User: The target is a beta/gamma crystallin 'Greek key' domain-containing protein from Physalacriaceae, possibly just one domain of it, and the starting design is an 81-residue minibinder.

Target: MYFSTKSVAAFILSTLAFAYAAPAGVYFCVDPSFQGSCAYVTAEAGTCISFAAGDSWNKAISSILPDVSTVCTFYSAVNCTGTTFQVTKEYATLVGTGFNEQASSFACS

Starting design: QNVLMIKFEREPGKPLRAVITASGIKSEEEALEKAEEALEIIRERLGKKDRTAIVEVYAKDTKYIFEYEGNKLVKKEEIKQ

Folding the sequences together gives this model.
């Protein structure tokens, strides 16, 4: 009896419940309007994700969409150092924010 | 630290290519689970117009490559690094 329907619904509800202690996720792309190369990253809240100088993602991000109720701080240098830009909502473009193509690391919570 | 990073590109006329890095992947079964999770996330973000996908999963000593047509796994490879 616990096979398909109840398991699927329970897994969906359990997935939402599993998010209660939750990984924080963010979606971002190299071009505005979520065009070009994109990535989705989840990690434990507070985990710093860095892009080394040779990484194609370093200084490349132009659009950002955090998961619902997720706040991400983007940093101008690696290891979550340098100047910051806090993202609490969708940015279809970072042009005009001072942080377009400036991020070298980020952390979400 | 449980980090999952899914990188992908979309180009007209080419398969969706996704690259997954995740900690703790120690088997093909775990790699496939992560590949399917990643495809669900990516297709939701891109809509349903990308039907063919190639997913690379980087494990500790092994790269797994899974090729999908729609939701059907049609090819898999394992490459020791």
């Amino acid at each position: 009896m616990y096979f398909s329907t109840k398991s699927v619904a329970a897994f969906i509800l359990s997935t939402l419940a599993f998010a209660y202690a939750a990984p924080a996720g963010v979606y971002f792309c190299v071009d505005p309007s979520f065009q070009g190369s994109c990535a989705y990253v989840t990690a434990e809240a507070g985990t710093c994700i860095s892009f080394a100088a040779g990484d194609s993602w370093n200084k490349a991000i132009s659009s950002i969409l955090p998961d619902v109720s997720t706040v991400c701080t983007f940093y101008s240098a690696v290891n979550c150092t340098g100047t910051t830009f806090q993202v609490t909502k969708e940015y279809a473009t970072l042009v005009g924010t001072g942080f377009n193509e400036q991020a070298s690391s980020f952390a979400c919570s | 630290q449980n980090v999952l990073m899914i990188k992908f590109e979309r180009e007209p006329g080419k398969p969706l290519r996704a690259v997954i890095t995740a900690s703790g992947i120690k088997s093909e079964e775990e790699a496939l689970e992560k590949a399917e999770e990643a495809l669900e996330i990516i297709r939701e973000r891109l809509g349903k117009k990308d039907r063919t996908a190639i997913v690379e999963v980087y494990a500790k000593d092994t790269k797994y490559i899974f090729e999908y047509e729609g939701n059907k796994l049609v090819k898999k490879e394992e490459i020791k690094q």

How does the design sit on the target?

Reply: All structures and binding effects here are computed predictions, not measurements. The binder's first strand runs alongside a target strand, with Leu4, Ile6 and Phe8 making backbone hydrogen bonds to the target's Thr42, Tyr40 and Cys38, respectively. Binder Val3 rests on target Ile49, Met5 on Val41, Lys7 on Trp57, and Phe8 on Tyr27, Cys38 and Ala39. Glu9 hydrogen-bonds to target Ser37, and Arg10 to the backbone of Phe34. From the binder's first helix, Ile41 meets target Tyr40, while Arg45 touches Leu65 and forms a salt bridge with Asp67.

User: Taking the best design so far as the parent each time, what do L4I, M5L and P12D do together?

Reply: Predicted binding is reduced, and the variant has no reliable placement on the target. In the parent, Leu4 pairs with target Thr42 and Met5 touches Val41, while loop residue Pro12 has no steady contact. Reshaping the strand may disturb its fit, but no single substitution can be blamed.

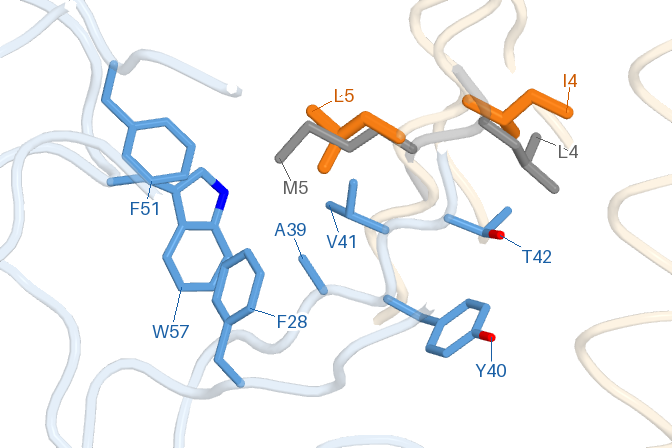
M5L and L4I near target Tyr40, Val41 and Thr42, with old side chains gray, new ones orange and target residues blue. Here and below, any dashes link polar atoms that lie close in one sampled model; only those that persist from model to model count as bonds in the text.

User: What about K7Y?

Reply: This is a poorer predicted binder, with an uncertain position. Lysine's flexible chain lies against target Trp57 in the parent, and a rigid tyrosine ring may be unable to follow it.

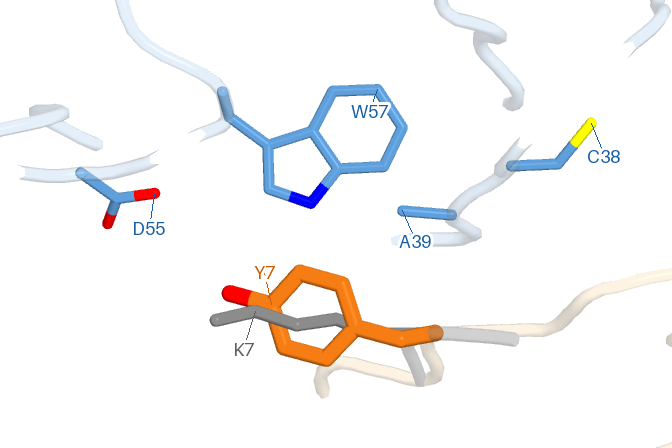
K7Y with target Asp55 and Trp57.

User: And V3A?

Reply: Predicted binding is reduced. Val3 makes a hydrophobic contact with target Ile49, whereas the alanine variant finds no dependable arrangement. Alanine probably covers too little surface, and it also favors strands less.

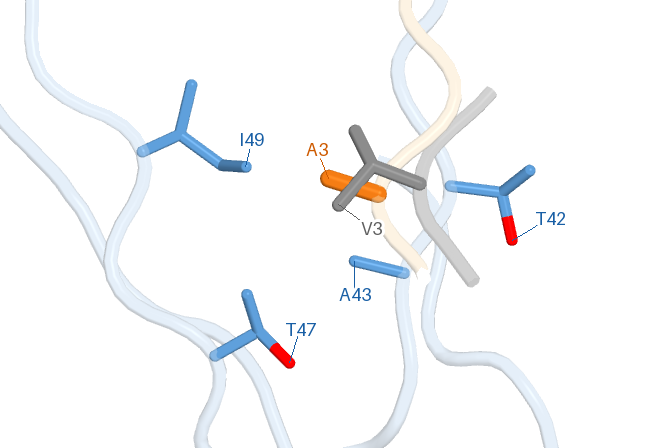
V3A with target Thr47 and Ile49.

User: What does I41M do in the helix?

Reply: It gives a poorer predicted binder that cannot be placed with confidence. Methionine stays hydrophobic, but may lack the compact, branched shape that isoleucine presents to target Tyr40.

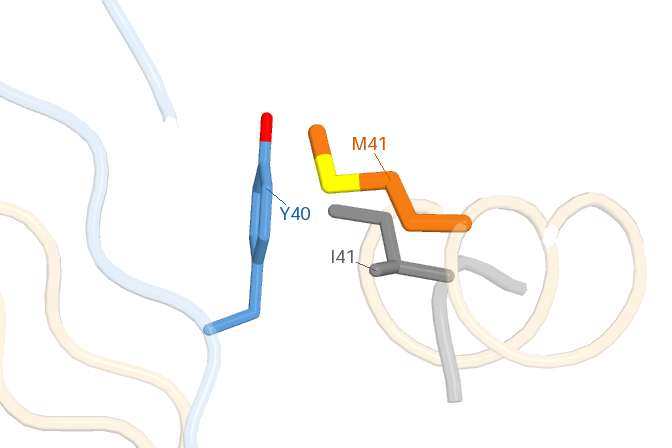
I41M with target Tyr40.

User: How does I6Y fare?

Reply: Predicted binding is reduced here too. Ile6 pairs with target Tyr40 through its backbone, which tyrosine could also do, yet no clear binding mode emerges. The ring may crowd its neighbors.

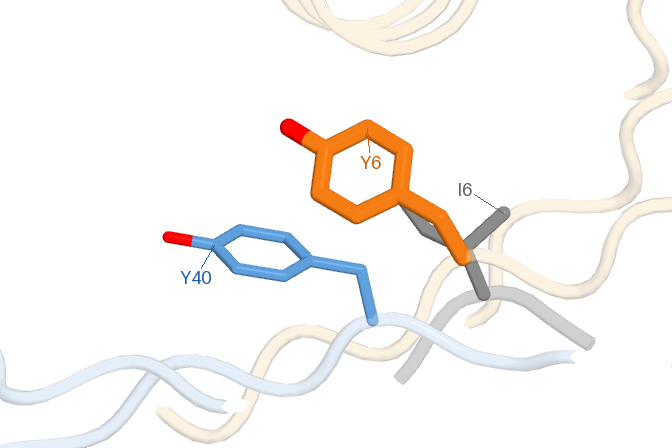
I6Y with target Tyr40.

User: What happens with I41W?

Reply: The variant is a poorer predicted binder, and its docking is uncertain. Tryptophan offers more surface than isoleucine, but may not fit against target Tyr40. As with methionine, hydrophobicity alone seems insufficient.

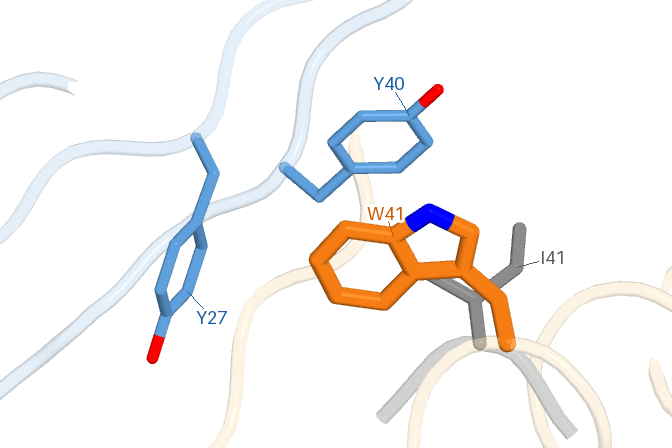
I41W with target Tyr27 and Tyr40.

User: And I6L?

Reply: Predicted binding is sharply reduced. The parent's pairing with target Tyr40 gives way to an unresolved placement. Leucine is the same size as isoleucine but branches farther from the backbone, so shape or strand preference may matter. The contacts do not explain so large a drop.

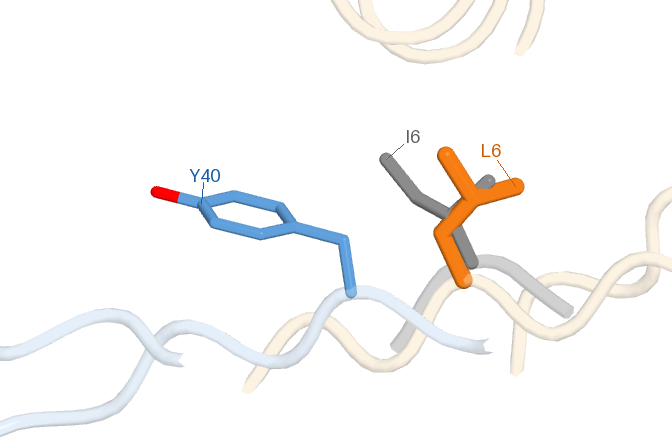
I6L with target Tyr40.

User: What comes of M5P, T52P and Y58K together?

Reply: A much poorer predicted binder, with no settled position. Met5 touches target Val41 in the parent, while Thr52 and Tyr58, in the binder's third strand, have no steady target contact. Proline lacks a backbone amide hydrogen and tends to disrupt strands, so the fold may suffer, though the effects cannot be separated.

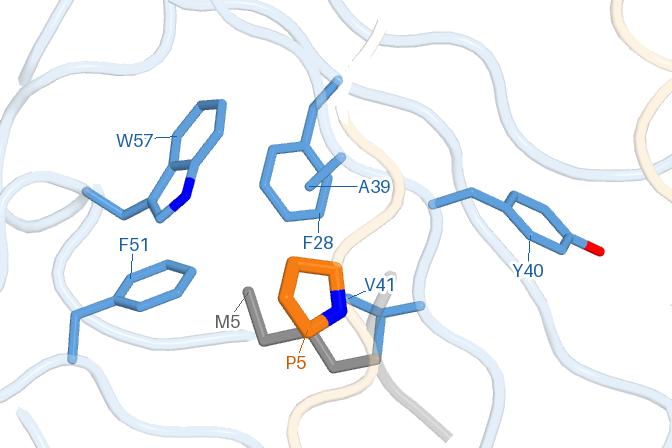
M5P with target Phe28, Val41, Phe51 and Trp57.

User: What does I6Q do?

Reply: It leaves predicted binding reduced, with the pairing to target Tyr40 no longer assured. Glutamine, like tyrosine and leucine, lacks isoleucine's branch next to the backbone, which may help hold this stretch in shape.

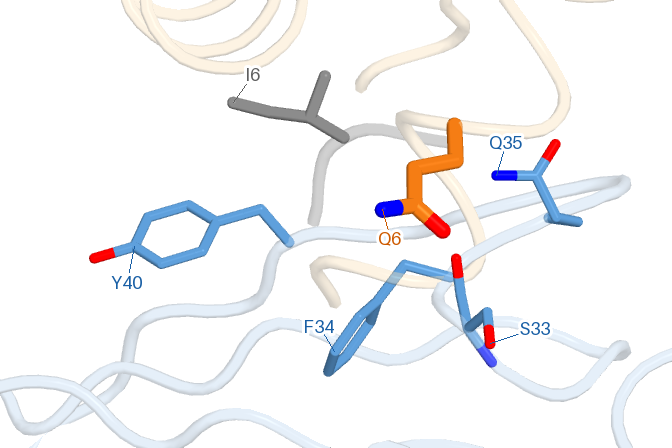
I6Q laid onto the earlier design's pose, with target Phe34, Gln35 and Tyr40.

User: How about M5D, K7D and F8Y?

Reply: Predicted binding is greatly reduced, and the complex is poorly defined. The original residues meet target Val41, Trp57 and the patch around Tyr27. Short, charged aspartates seem ill suited to the hydrophobic valine and tryptophan, but the tyrosine's own effect is unknown.

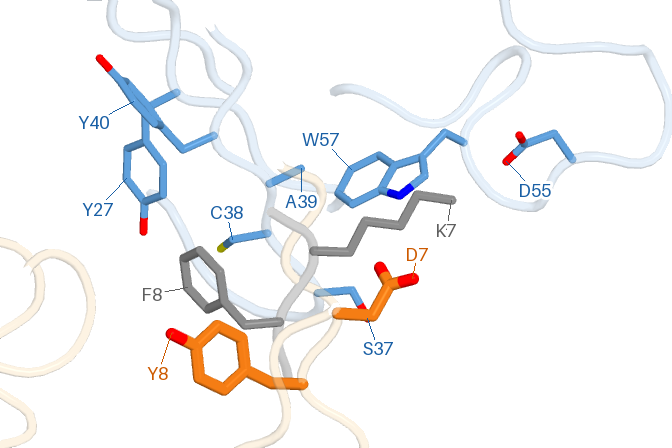
F8Y and K7D laid onto the earlier design's pose, with target Tyr27, Cys38, Ala39 and Trp57.

User: What about E9R?

Reply: Predicted binding is greatly improved, and this variant becomes the parent. Arginine touches and hydrogen-bonds to target Ser37 just as glutamate does, and binder Gln1 gains a contact with Thr47. With the local contacts so similar, the gain may come from charge, since the target carries more acidic than basic residues.

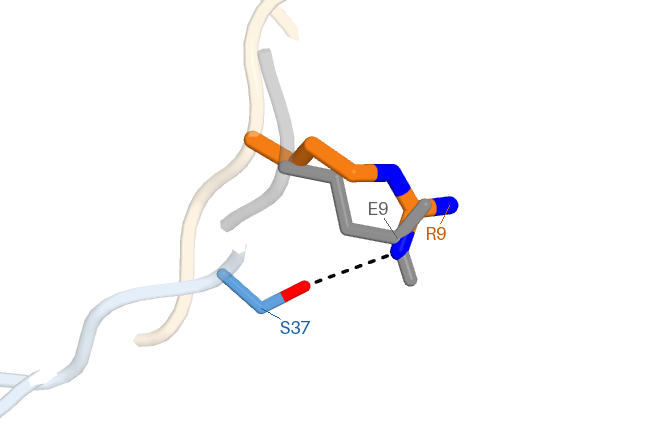
E9R with target Ser37.

User: What do E37K, E40K and I41T do?

Reply: They make a much poorer predicted binder, with no trustworthy placement. Neither helix glutamate has a steady target contact, whereas Ile41 meets target Tyr40. The smaller, more polar threonine is a plausible cause, given the other results at that position, but the lysines could contribute.

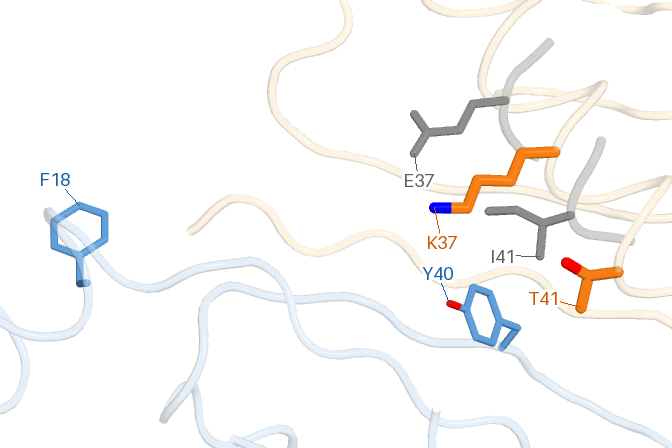
I41T and E37K with target Phe18 and Tyr40.

User: And K26Y, D50N and V74I?

Reply: Predicted binding is essentially unchanged, so the parent stays. These positions, in binder loops and the fifth strand, have no steady target contact before or after. Binder Arg10 gains a hydrogen bond to target Tyr27, without evident benefit.

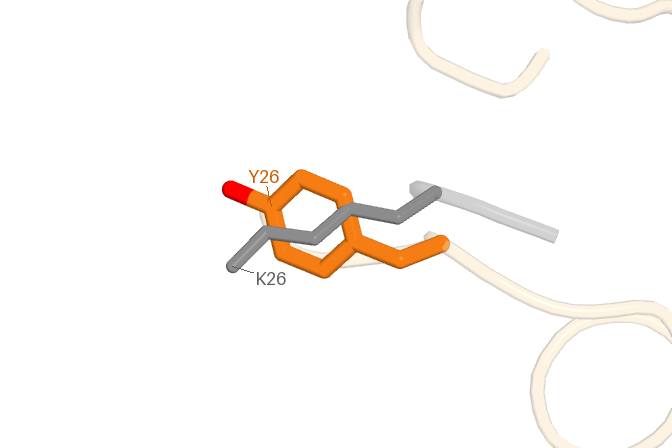
K26Y, with no target residue close enough to be drawn.

User: How do Q1T, E37D and E40R fare?

Reply: This variant is a better predicted binder, and all three substitutions carry forward. Thr1 touches target Thr47 as glutamine does, and helix positions 37 and 40 remain without steady contacts. Removing more negative charge might help, but the contacts do not explain the gain or single out a substitution.

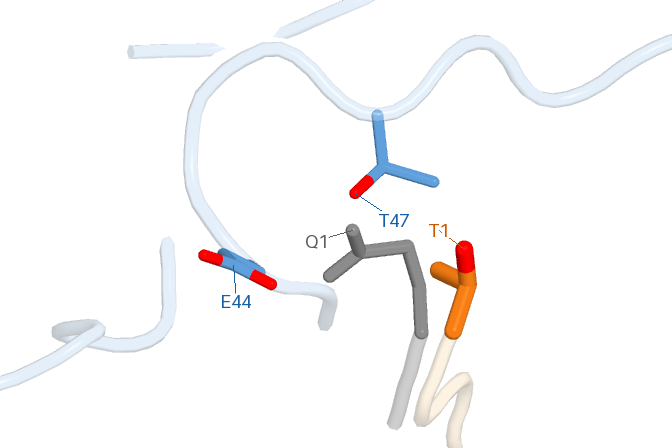
Q1T with target Glu44 and Thr47.

User: What does L4I do on its own?

Reply: Predicted binding is strongly reduced. The backbone hydrogen bond to target Thr42 persists, so the contacts offer no explanation. Isoleucine's branch near the backbone may be awkward at this position.

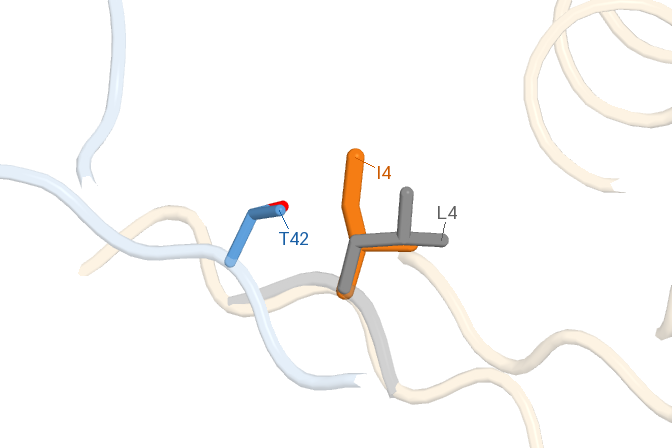
L4I with target Thr42.

User: And F8W?

Reply: Predicted binding is improved, making this the new parent. In the preceding parent, Phe8 touches target Tyr27 and Cys38. Tryptophan keeps both, along with the backbone bond to Cys38, and also reaches Ala39 and Tyr40. The broader ring probably covers this patch better, although binder Met5 loses a contact it had with Trp57.

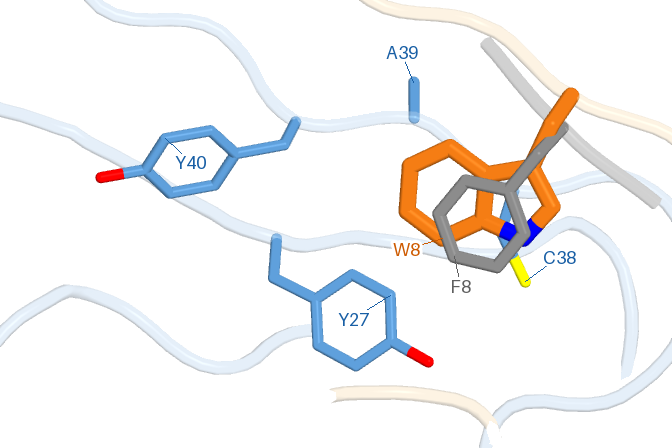
F8W with target Tyr27, Cys38, Ala39 and Tyr40.

User: What about L4Q?

Reply: Predicted binding is about the same, and Leu4 is retained. Glutamine preserves the backbone bond to target Thr42. The position apparently need not be hydrophobic, and since leucine and glutamine both lack isoleucine's early branch, shape may count for more.

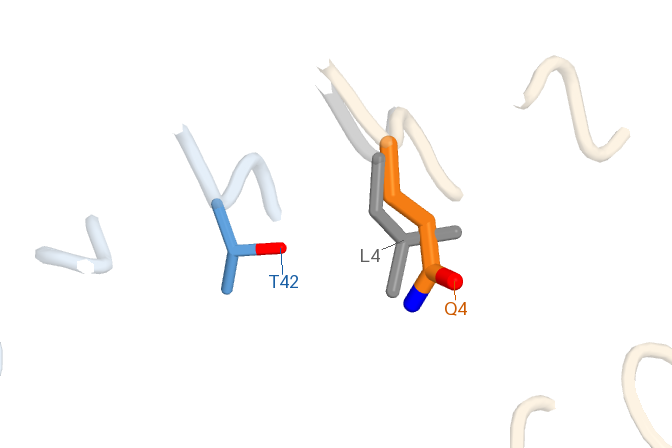
L4Q with target Thr42.

User: What happens with R45A?

Reply: The result is a much poorer predicted binder. In this parent, Arg45 lies against target Tyr27, and alanine still touches that ring. Arginine's reach and positive charge may matter, especially with target Asp67 nearby, but the starting salt bridge is not a steady contact here, so the reason is uncertain.

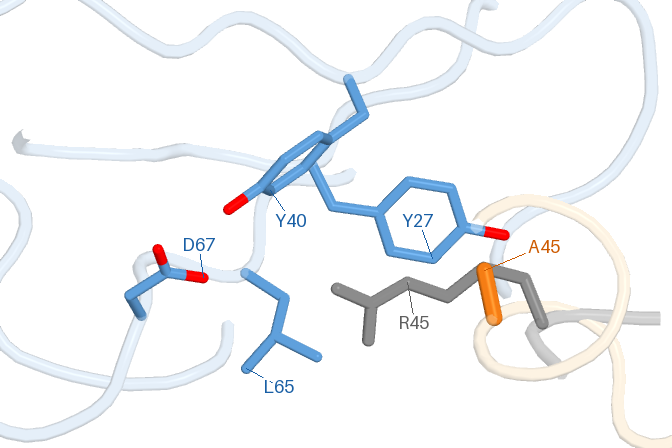
R45A with target Tyr27, Tyr40, Leu65 and Asp67.

User: And R9A?

Reply: Predicted binding is effectively unchanged, so Arg9 stays. Arginine only grazes target Ser37 in this parent, and alanine sits against it. This suggests that the earlier gain owes more to removing glutamate than to adding arginine.

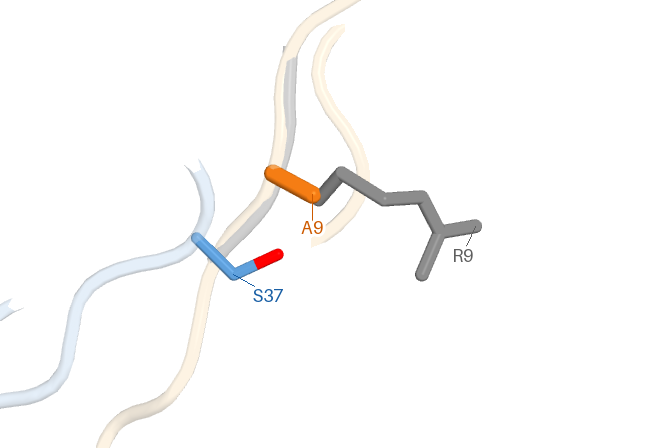
R9A with target Ser37.

User: Which design is best overall?

Reply: The one carrying Q1T, F8W, E9R, E37D and E40R. It is a far better predicted binder than the start, and its interface is modelled with confidence.

Final design: TNVLMIKWRREPGKPLRAVITASGIKSEEEALEKAEDALRIIRERLGKKDRTAIVEVYAKDTKYIFEYEGNKLVKKEEIKQ

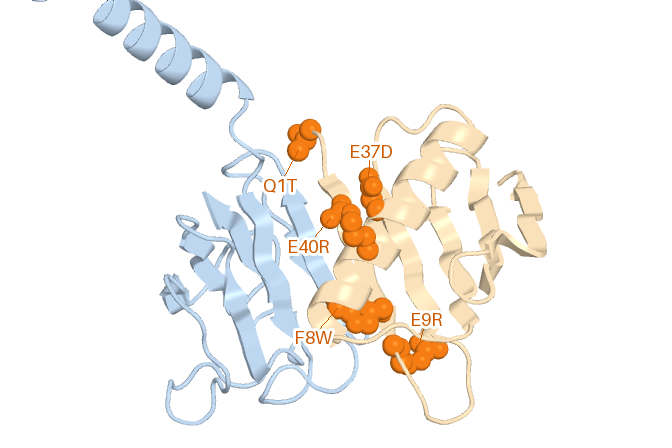
The final complex, with the target pale blue, the binder pale orange and side chains that differ from the start as orange spheres.

User: What does this target want from a binder?

Reply: The predictions favor a strand whose positions 4, 6 and 8 pair with the backbone of target Thr42, Tyr40 and Cys38. Along it, they favor valine at 3 against target Ile49, lysine at 7 against Trp57, and a broad tryptophan at 8 over Tyr27 and its neighbors. Methionine at 5 stays against Val41, though it is never varied alone. Position 6 prefers isoleucine to every alternative tried, while position 4 accepts leucine or glutamine but not isoleucine. Position 9 does well with arginine or alanine, and glutamate appears best avoided there.

In the helix, the predictions favor isoleucine at 41 against target Tyr40 and arginine at 45 against Tyr27. They disfavor trimming position 3 or 45 to alanine, placing tyrosine at 7, or using methionine or tryptophan at 41. Prolines and aspartates in the pairing strand also look risky, although that evidence comes only from combined substitutions.